# A nanobody against a heavy-metal-associated domain

Let's begin with the surface our nanobody covers: a helix, the loop that follows it, and the exposed edge of a neighboring strand. It belongs to a heavy-metal-associated domain protein from Flavobacteriaceae, and it mixes hydrophobic patches with charges of both signs.

Here is the target: MRTSIIIQNLKCGGCVKTIITKLAELPTISEIEINTKTSTVSFTTTNTDDALEVKAKLKALGYPSIEDANSILTKAKSFVSCASGRMK

And here is the starting nanobody: QVQLVESGGGLVQPGGSLRLSCAASGFTDPLFSMGWYRQAPGKQRELVARFDSDGETLYADSVKGRFTISGDNAKNTVYLQMNSLKPEDTAVYYCNAAFVREGPTIRVERYWGQGTQVTVSS

Predicted complex (target, then binder):
């Protein structure tokens, strides 16, 4: 099953490394793609529960989907992650 | 084709040690990370330790202080030193490698080894 999520707050290349690192913790997802021009994270899963887990991980990192609220807290998380991504 | 070759598993008594190795070959894209996952009977596969290309490491809480991941970039090999082993560490341990291809989109390819059994029992 192929899933694409358009996320908010994707601003720099360090953000990409952070996203990849956290999504790779899930052994059940594969074929991860990130399009920085469209702010789209795409991946293949075996079920919908894993797709929901990916969405939750992105939100926790400060990259909520365009369907979700974008709080000051989530914007701050994404800014910190982006600024320090190459160190993480 | 990318291949991951695992070694070092076996049977050990509680408190013992093992060292796992995983060598990656056949890749053309830059290595992003290598690490170890494990799966015990009746449980889901879980991350144990990961080492990325910047030298950062991540450990599951259950293994911190007991397991050490290290890498040899010249040989594209990752090692997992497992000390103070406990029966709950019994599982099949899988090597994982992730590679990143840059382009108009950034693509991540993940590969798995066949697994090596670690059994901790008296």
């Amino acid at each position: 099953m192929r899933t694409s999520i358009i996320i908010q707050n994707l601003k720099c290349g360090g953000c990409v490394k952070t996203i990849i690192t956290k999504l790779a913790e899930l052994p059940t997802i594969s074929e991860i793609e990130i399009n920085t021009k469209t702010s789209t994270v795409s991946f293949t899963t075996t079920n919908t529960d894993d797709a929901l887990e990916v969405k939750a991980k992105l939100k926790a990192l400060g990259y909520p989907s365009i369907e979700d609220a974008n709080s000051i807290l989530t914007k701050a998380k994404s800014f910190v992650s982006c600024a320090s991504g190459r160190m993480k | 084709q990318v291949q991951l070759v695992e070694s070092g598993g076996g049977l050990v008594q509680p408190g013992g040690s093992l060292r796992l190795s995983c060598a990656a070959s056949g890749f053309t894209d830059p290595l992003f990370s290598m690490g170890w996952y494990r799966q015990a009977p009746g449980k889901q596969r879980e991350l144990v330790a990961r080492f990325d290309s910047d030298g950062e490491t991540l450990y599951a809480d259950s293994v911190k202080g007991r397991f050490t991941i290290s890498g040899d970039n010249a040989k594209n090999t990752v090692y997992l030193q497992m000390n103070s082993l406990k029966p709950e560490d019994t599982a099949v341990y899988y090597c994982n490698a992730a590679f990143v291809r840059e382009g108009p989109t950034i693509r991540v390819e993940r590969y798995w080894g066949q697994g090596t059994q670690v059994t901790v029992s008296s």

We number each chain sequentially, without an antibody numbering scheme. Every structure and every verdict on binding comes from computation, and nothing here is measured.

At the outset, the nanobody's CDR1 and CDR2 meet the target helix around Lys17 and Thr21. Its CDR3 pairs backbone to backbone with the target strand at Ile32 and Ile34, and its framework rests against target Pro27. Each mutant is made from the best design so far, which we call the parent sequence. The swaps are always in the nanobody.

## 1. F32R

With F32R in CDR1, the nanobody is predicted to bind worse. In the parent sequence, Phe32 lies against target Lys17, Ile20 and Thr21. The mutant has no reliable pose, so we can only infer the reason: arginine gives up a flat hydrophobic face and brings positive charge close to a lysine. We keep the parent sequence.

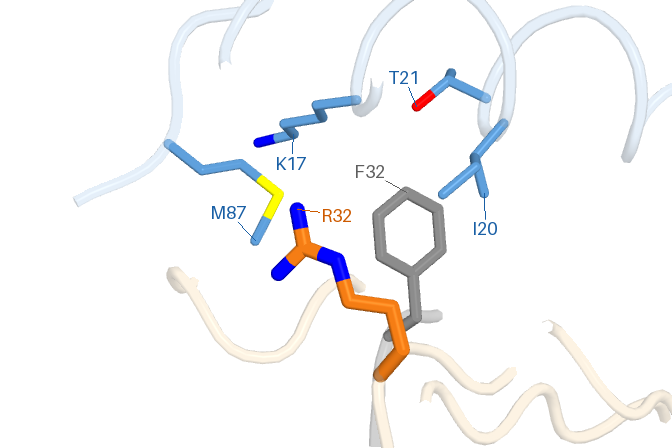
F32R near target Lys17, Ile20 and Thr21, with the old side chain gray, the new one orange and target residues blue, as in all the close-ups. In every panel, a dashed line is a polar contact in that particular model; the description keeps to bonds found in a majority of the models.

## 2. D52P, V100P and P104V

This mutant combines D52P, V100P and P104V, and its predicted affinity is lower. Asp52 in CDR2 starts out in a salt bridge with target Lys17, while Val100 and Pro104 in CDR3 only graze target Ile20 and Asn35. After the swaps, the model cannot place the nanobody with confidence. Proline restricts the backbone, so adding two and removing one may reshape the loops, though we cannot single out a swap.

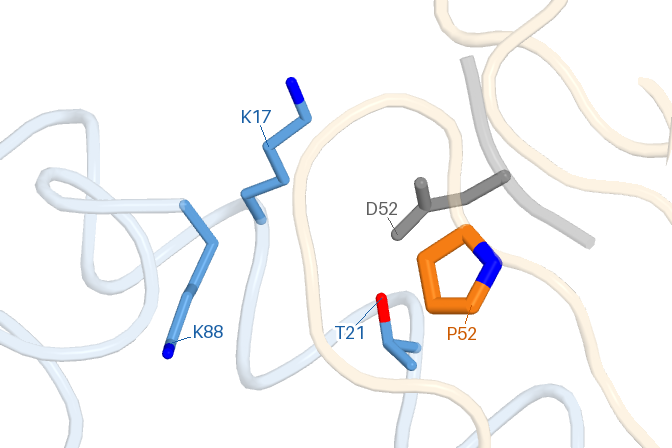
D52P with target Lys17, Thr21 and Lys88.

## 3. E56D and L58I

Two conservative CDR2 swaps, E56D and L58I, leave predicted affinity about the same. Where Glu56 hardly reaches target Lys88, Asp56 forms a salt bridge with it. Meanwhile, Leu58's contact with target Glu25 fades to a light touch by Ile58 on Thr21 and Glu25. The gain and loss may cancel, or both may matter little. Neither swap is kept.

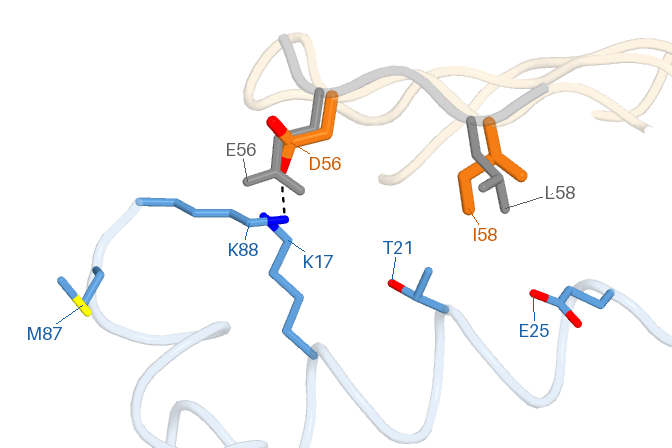
E56D and L58I with target Lys17, Thr21, Glu25 and Lys88.

## 4. R50E and D54Q

Staying in CDR2, R50E with D54Q is expected to give a far weaker binder. In the parent sequence, Arg50 lies against target Thr21 and hydrogen bonds to its backbone, and Asp54 pairs with target Lys17. No dependable complex emerges for the mutant. Charge is a plausible cause, since Glu50 puts an acid near target Glu25 and Gln54 cannot form a salt bridge. Both swaps are dropped.

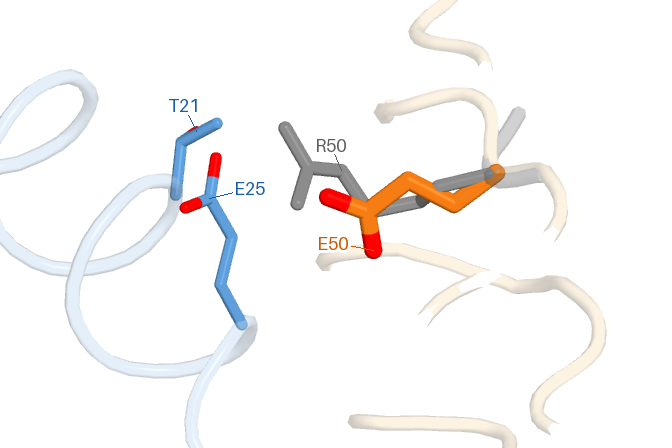
R50E, with the mutant laid onto the earlier design's pose, beside target Thr21 and Glu25.

## 5. D52S, I106L and R110Y

Put D52S, I106L and R110Y together, and the nanobody is predicted to bind far worse. Besides the Asp52 salt bridge, these swaps affect two CDR3 contact sites. Ile106 touches target Val16 and pairs with the Ile34 backbone, and Arg110 hydrogen bonds to the backbone of target Ala24, Leu26 and Ile29. A rigid tyrosine may fit poorly where flexible arginine reaches in, but with three swaps and an uncertain pose, that remains a guess.

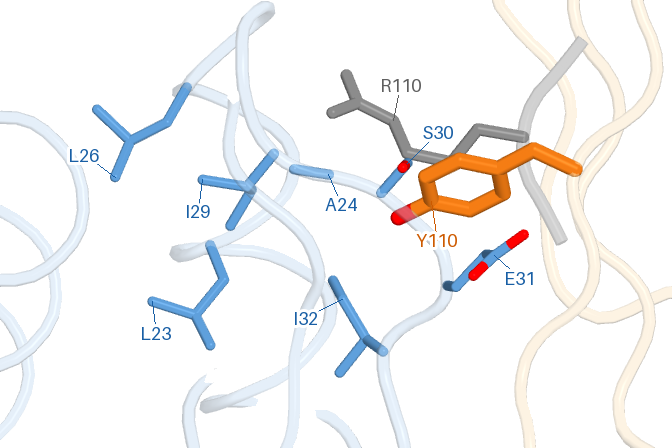
R110Y with target Ala24, Leu26, Ile29 and Ile32.

## 6. V100F and P104E

For V100F with P104E, predicted affinity is lower. The original CDR3 residues only skim target Ile20 and Asn35, and the mutant yields no trustworthy pose, so contacts explain little. Perhaps the ring is too bulky for position 100, or the new acid is unwelcome near an already acidic target strand. The parent sequence stands.

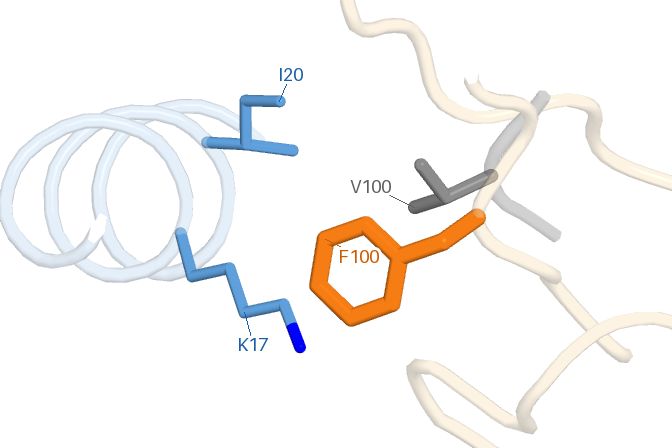
V100F near target Lys17 and Ile20.

## 7. L58F, P104S and I106Y

The mutant carrying L58F, P104S and I106Y is predicted to bind better. Tyr106 retains isoleucine's contact with target Val16 and the backbone pairing with Ile34, and also reaches Thr36. Neither Phe58 nor Ser104 holds a lasting contact, so Leu58's contact with target Glu25 is gone. Elsewhere, nanobody Leu47 now meets Glu25, Val100 settles against target Ile20, and Thr105 hydrogen bonds to target Glu33.

The ring's broader coverage is an attractive explanation, though the other swaps could help by adjusting the loops. All three enter the parent sequence.

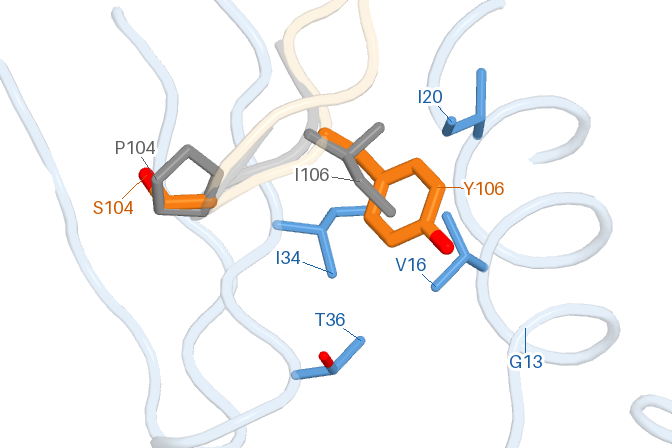
I106Y and P104S with target Val16, Ile20, Ile34 and Thr36.

## 8. E109R and R110M

Now take E109R and R110M in CDR3: we expect a stronger binder. Glu109 has no persistent partner, whereas Arg109 lies along target Glu31 and forms a salt bridge with Glu33. Met110 trades arginine's hydrogen bonds for close contact with target Ala24, Ile29, Ser30 and Ile32. Nanobody Tyr106 also reaches target Ile20, while Thr105 loosens its hold on the strand and Arg50 loses a salt bridge to target Glu25.

Both swaps make chemical sense, putting positive charge beside acids and a flexible nonpolar chain in a largely hydrophobic recess. We cannot divide the credit, and we carry both forward.

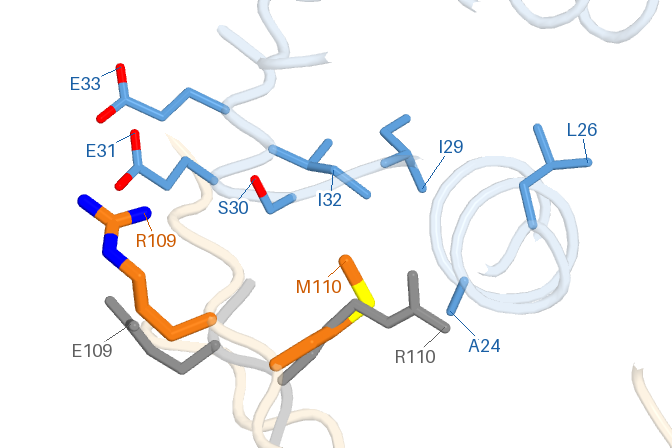
R110M and E109R with target Ala24, Ile29, Ser30, Glu31, Ile32 and Glu33.

## 9. T105S

T105S makes little difference to predicted affinity. Thr105 merely brushes the target strand, while Ser105 hydrogen bonds to Glu33 and sits closer against Asn35. However, framework Tyr37 and Leu47 lose their contacts around target Ala24, Glu25 and Pro27, and nanobody Arg50 approaches the like-charged target Lys22. A local gain seems to be offset elsewhere, and we keep threonine.

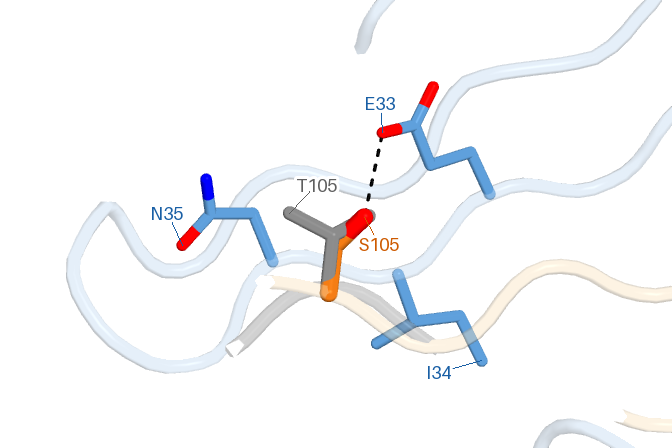
T105S beside target Glu33, Ile34 and Asn35.

## 10. V100M

V100M is expected to make a weaker binder. Valine rests against target Ile20, but the longer methionine contacts Lys17 instead. Nanobody Phe32 loses target Thr21, Tyr106 loses Ile20, and Arg109 switches its salt bridge from target Glu33 to Glu31. The extra length probably unsettles neighboring side chains, so valine stays.

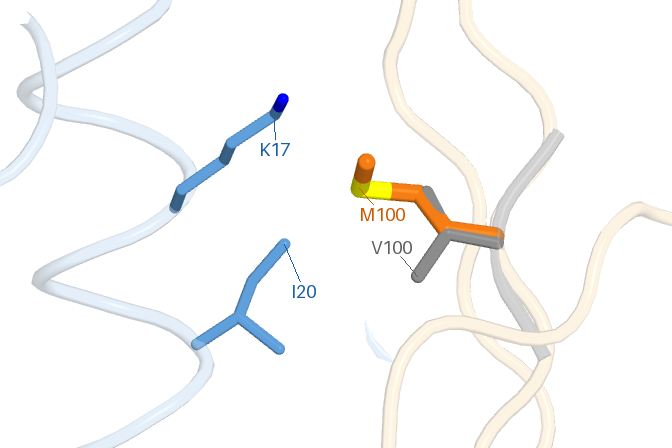
V100M with target Lys17 and Ile20.

## 11. Y106F

After Y106F, predicted affinity is essentially unchanged. Phenylalanine preserves the contacts with target Val16 and Thr36 and the backbone pairing with Ile34, though it loses Ile20. This suggests that the hydroxyl and that Ile20 contact contribute little, and that either ring serves. The parent sequence retains tyrosine.

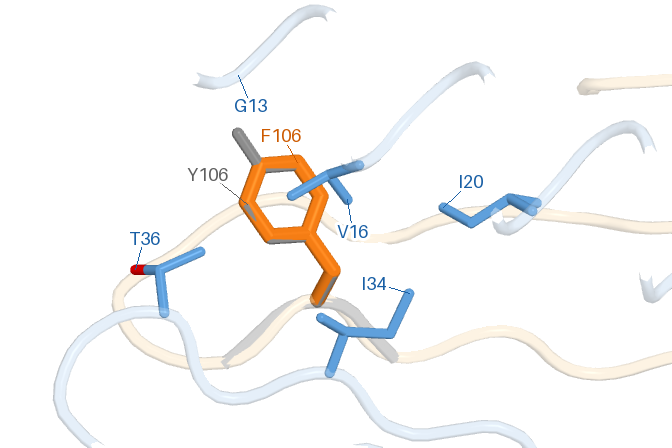
Y106F with target Val16, Ile20, Ile34 and Thr36.

## 12. R50F and R109I

Pairing R50F with R109I gives a mutant that is predicted to bind worse. In this parent sequence, Arg50 scarcely meets target Ala24, while Phe50 sits against both Ala24 and Thr21. Ile109, however, loses arginine's contact with target Glu31 and its salt bridge to Glu33, and nanobody Met110 slips off Ala24. New contacts from nanobody Asp52 and Thr105 apparently do not compensate. The lost charge pairing is a likely cost, but it is not isolated here.

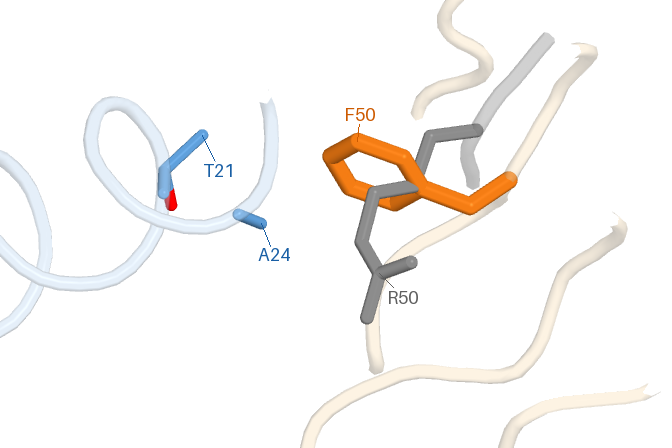
R50F beside target Thr21 and Ala24.

## 13. F32N, R50L and R109I

With F32N, R50L and R109I, predicted affinity is lower than for the parent sequence. The small, polar Asn32 keeps only faint contact with target Lys17, Ile20 and Thr21, which Phe32 covers well. Leu50 gains contact with target Thr21 and Ala24, and nanobody Ser53 hydrogen bonds to Lys17. But Ile109 again lets go of the acidic strand, and Met110 loses target Ala24 and Ile29. Either the missing ring or the missing arginines could be responsible, and we keep none of these swaps.

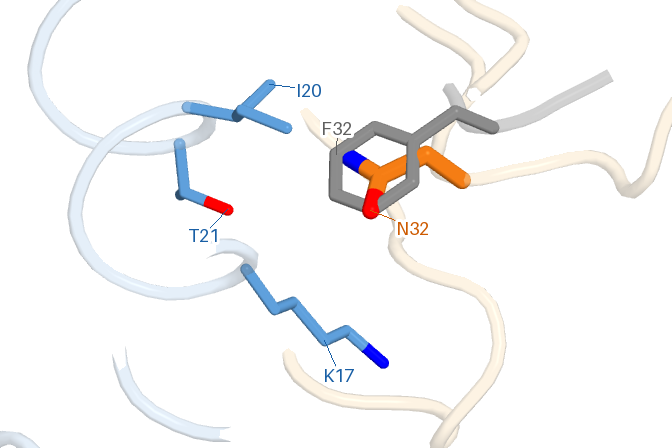
F32N with target Lys17, Ile20 and Thr21.

## 14. V100I

V100I adds just one carbon, and the mutant is expected to be a weaker binder. Although larger than valine, isoleucine makes poorer contact with target Ile20. Nanobody Val108 also loses its side-chain contact with target Ile32, and Arg109 its salt bridge to Glu33. Together with the methionine mutant, this suggests that extra bulk here disturbs how CDR3 sits. Valine remains.

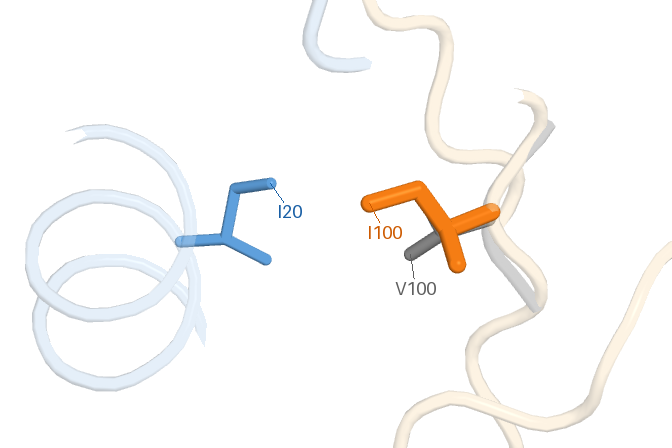
V100I beside target Ile20.

## 15. D52I

The nanobody with D52I is predicted to bind better. By this stage, Asp52 no longer holds its original salt bridge to target Lys17 and only grazes Thr21. Isoleucine fits snugly against Thr21, nanobody Phe58 joins it, and Arg50 regains its hydrogen bond to the Thr21 backbone. Framework Tyr37 does lose its hydrogen bond to target Ala24.

This single swap earns the credit, probably because a nonpolar side chain suits threonine's methyl group better than an unpaired acid does. Ile52 joins the parent sequence.

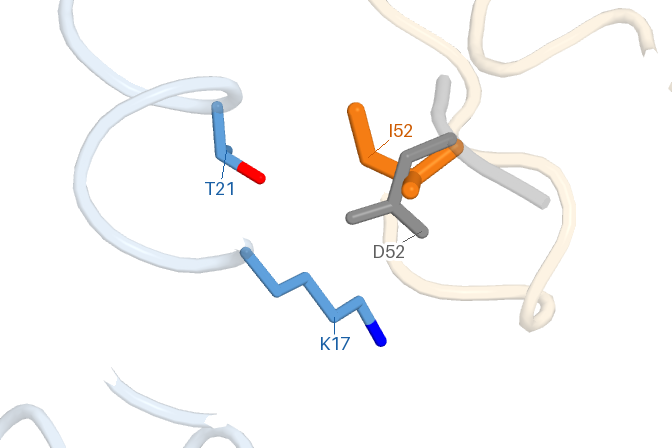
D52I with target Lys17 and Thr21.

## 16. D54Y, R107V and V108F

For D54Y, R107V and V108F together, predicted affinity is far lower. Tyr54 still touches target Lys17 but cannot make aspartate's salt bridge. Val107 sits closer against target Glu33 than arginine does, and Phe108 adds target Ala24 while retaining valine's contacts with Ile20 and Ile32. Yet nanobody Phe32 loses Lys17, and Tyr37 and Leu47 lose their hold on target Glu25. The missing salt bridge could be costly, or the bulky Phe108 could displace the nanobody. We leave these swaps behind.

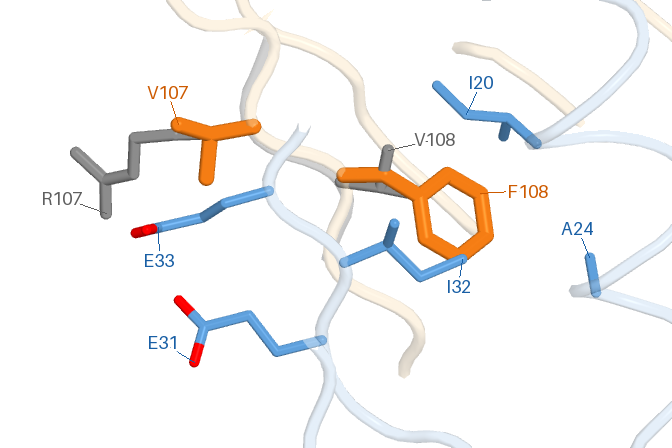
V108F and R107V with target Ile20, Ala24, Ile32 and Glu33.

## What this target wants

The best design is mutant 15, which carries D52I, L58F, P104S, I106Y, E109R and R110M. It has a confidently modelled interface and is predicted to bind far better than the starting nanobody.

Its sequence is: QVQLVESGGGLVQPGGSLRLSCAASGFTDPLFSMGWYRQAPGKQRELVARFISDGETFYADSVKGRFTISGDNAKNTVYLQMNSLKPEDTAVYYCNAAFVREGSTYRVRMYWGQGTQVTVSS

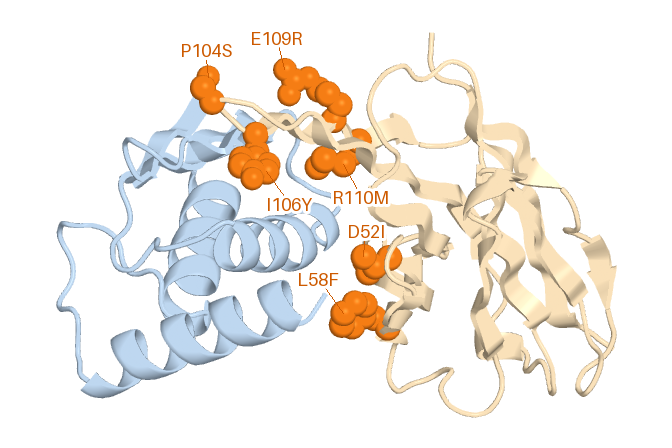
The whole final complex, with the target pale blue, the nanobody pale orange, and side chains that differ from the start as orange spheres.

Along the target helix, the predictions favor nonpolar coverage of Ile20 and Thr21, with an aromatic ring at nanobody position 32, a compact valine at 100 and isoleucine at 52, supported by Phe58. They also favor keeping Asp54 opposite target Lys17 and Arg50 near Thr21 and Glu25, although neither is tested alone.

Along the target strand, the favored CDR3 preserves its backbone pairing through positions 106 and 108. It offers tyrosine or phenylalanine at 106 toward target Val16 and Thr36, valine at 108, arginine at 109 for target Glu31 and Glu33, and methionine at 110 among target Ala24, Ile29 and Ile32. Framework Tyr37, Leu47 and Trp112 complete the interface around target Glu25 and Pro27.

The clearest things to avoid are arginine at 32 and anything larger than valine at 100. With less certainty, the predictions also discourage new prolines in these loops, and giving up paired charges in exchange for more hydrophobic contact.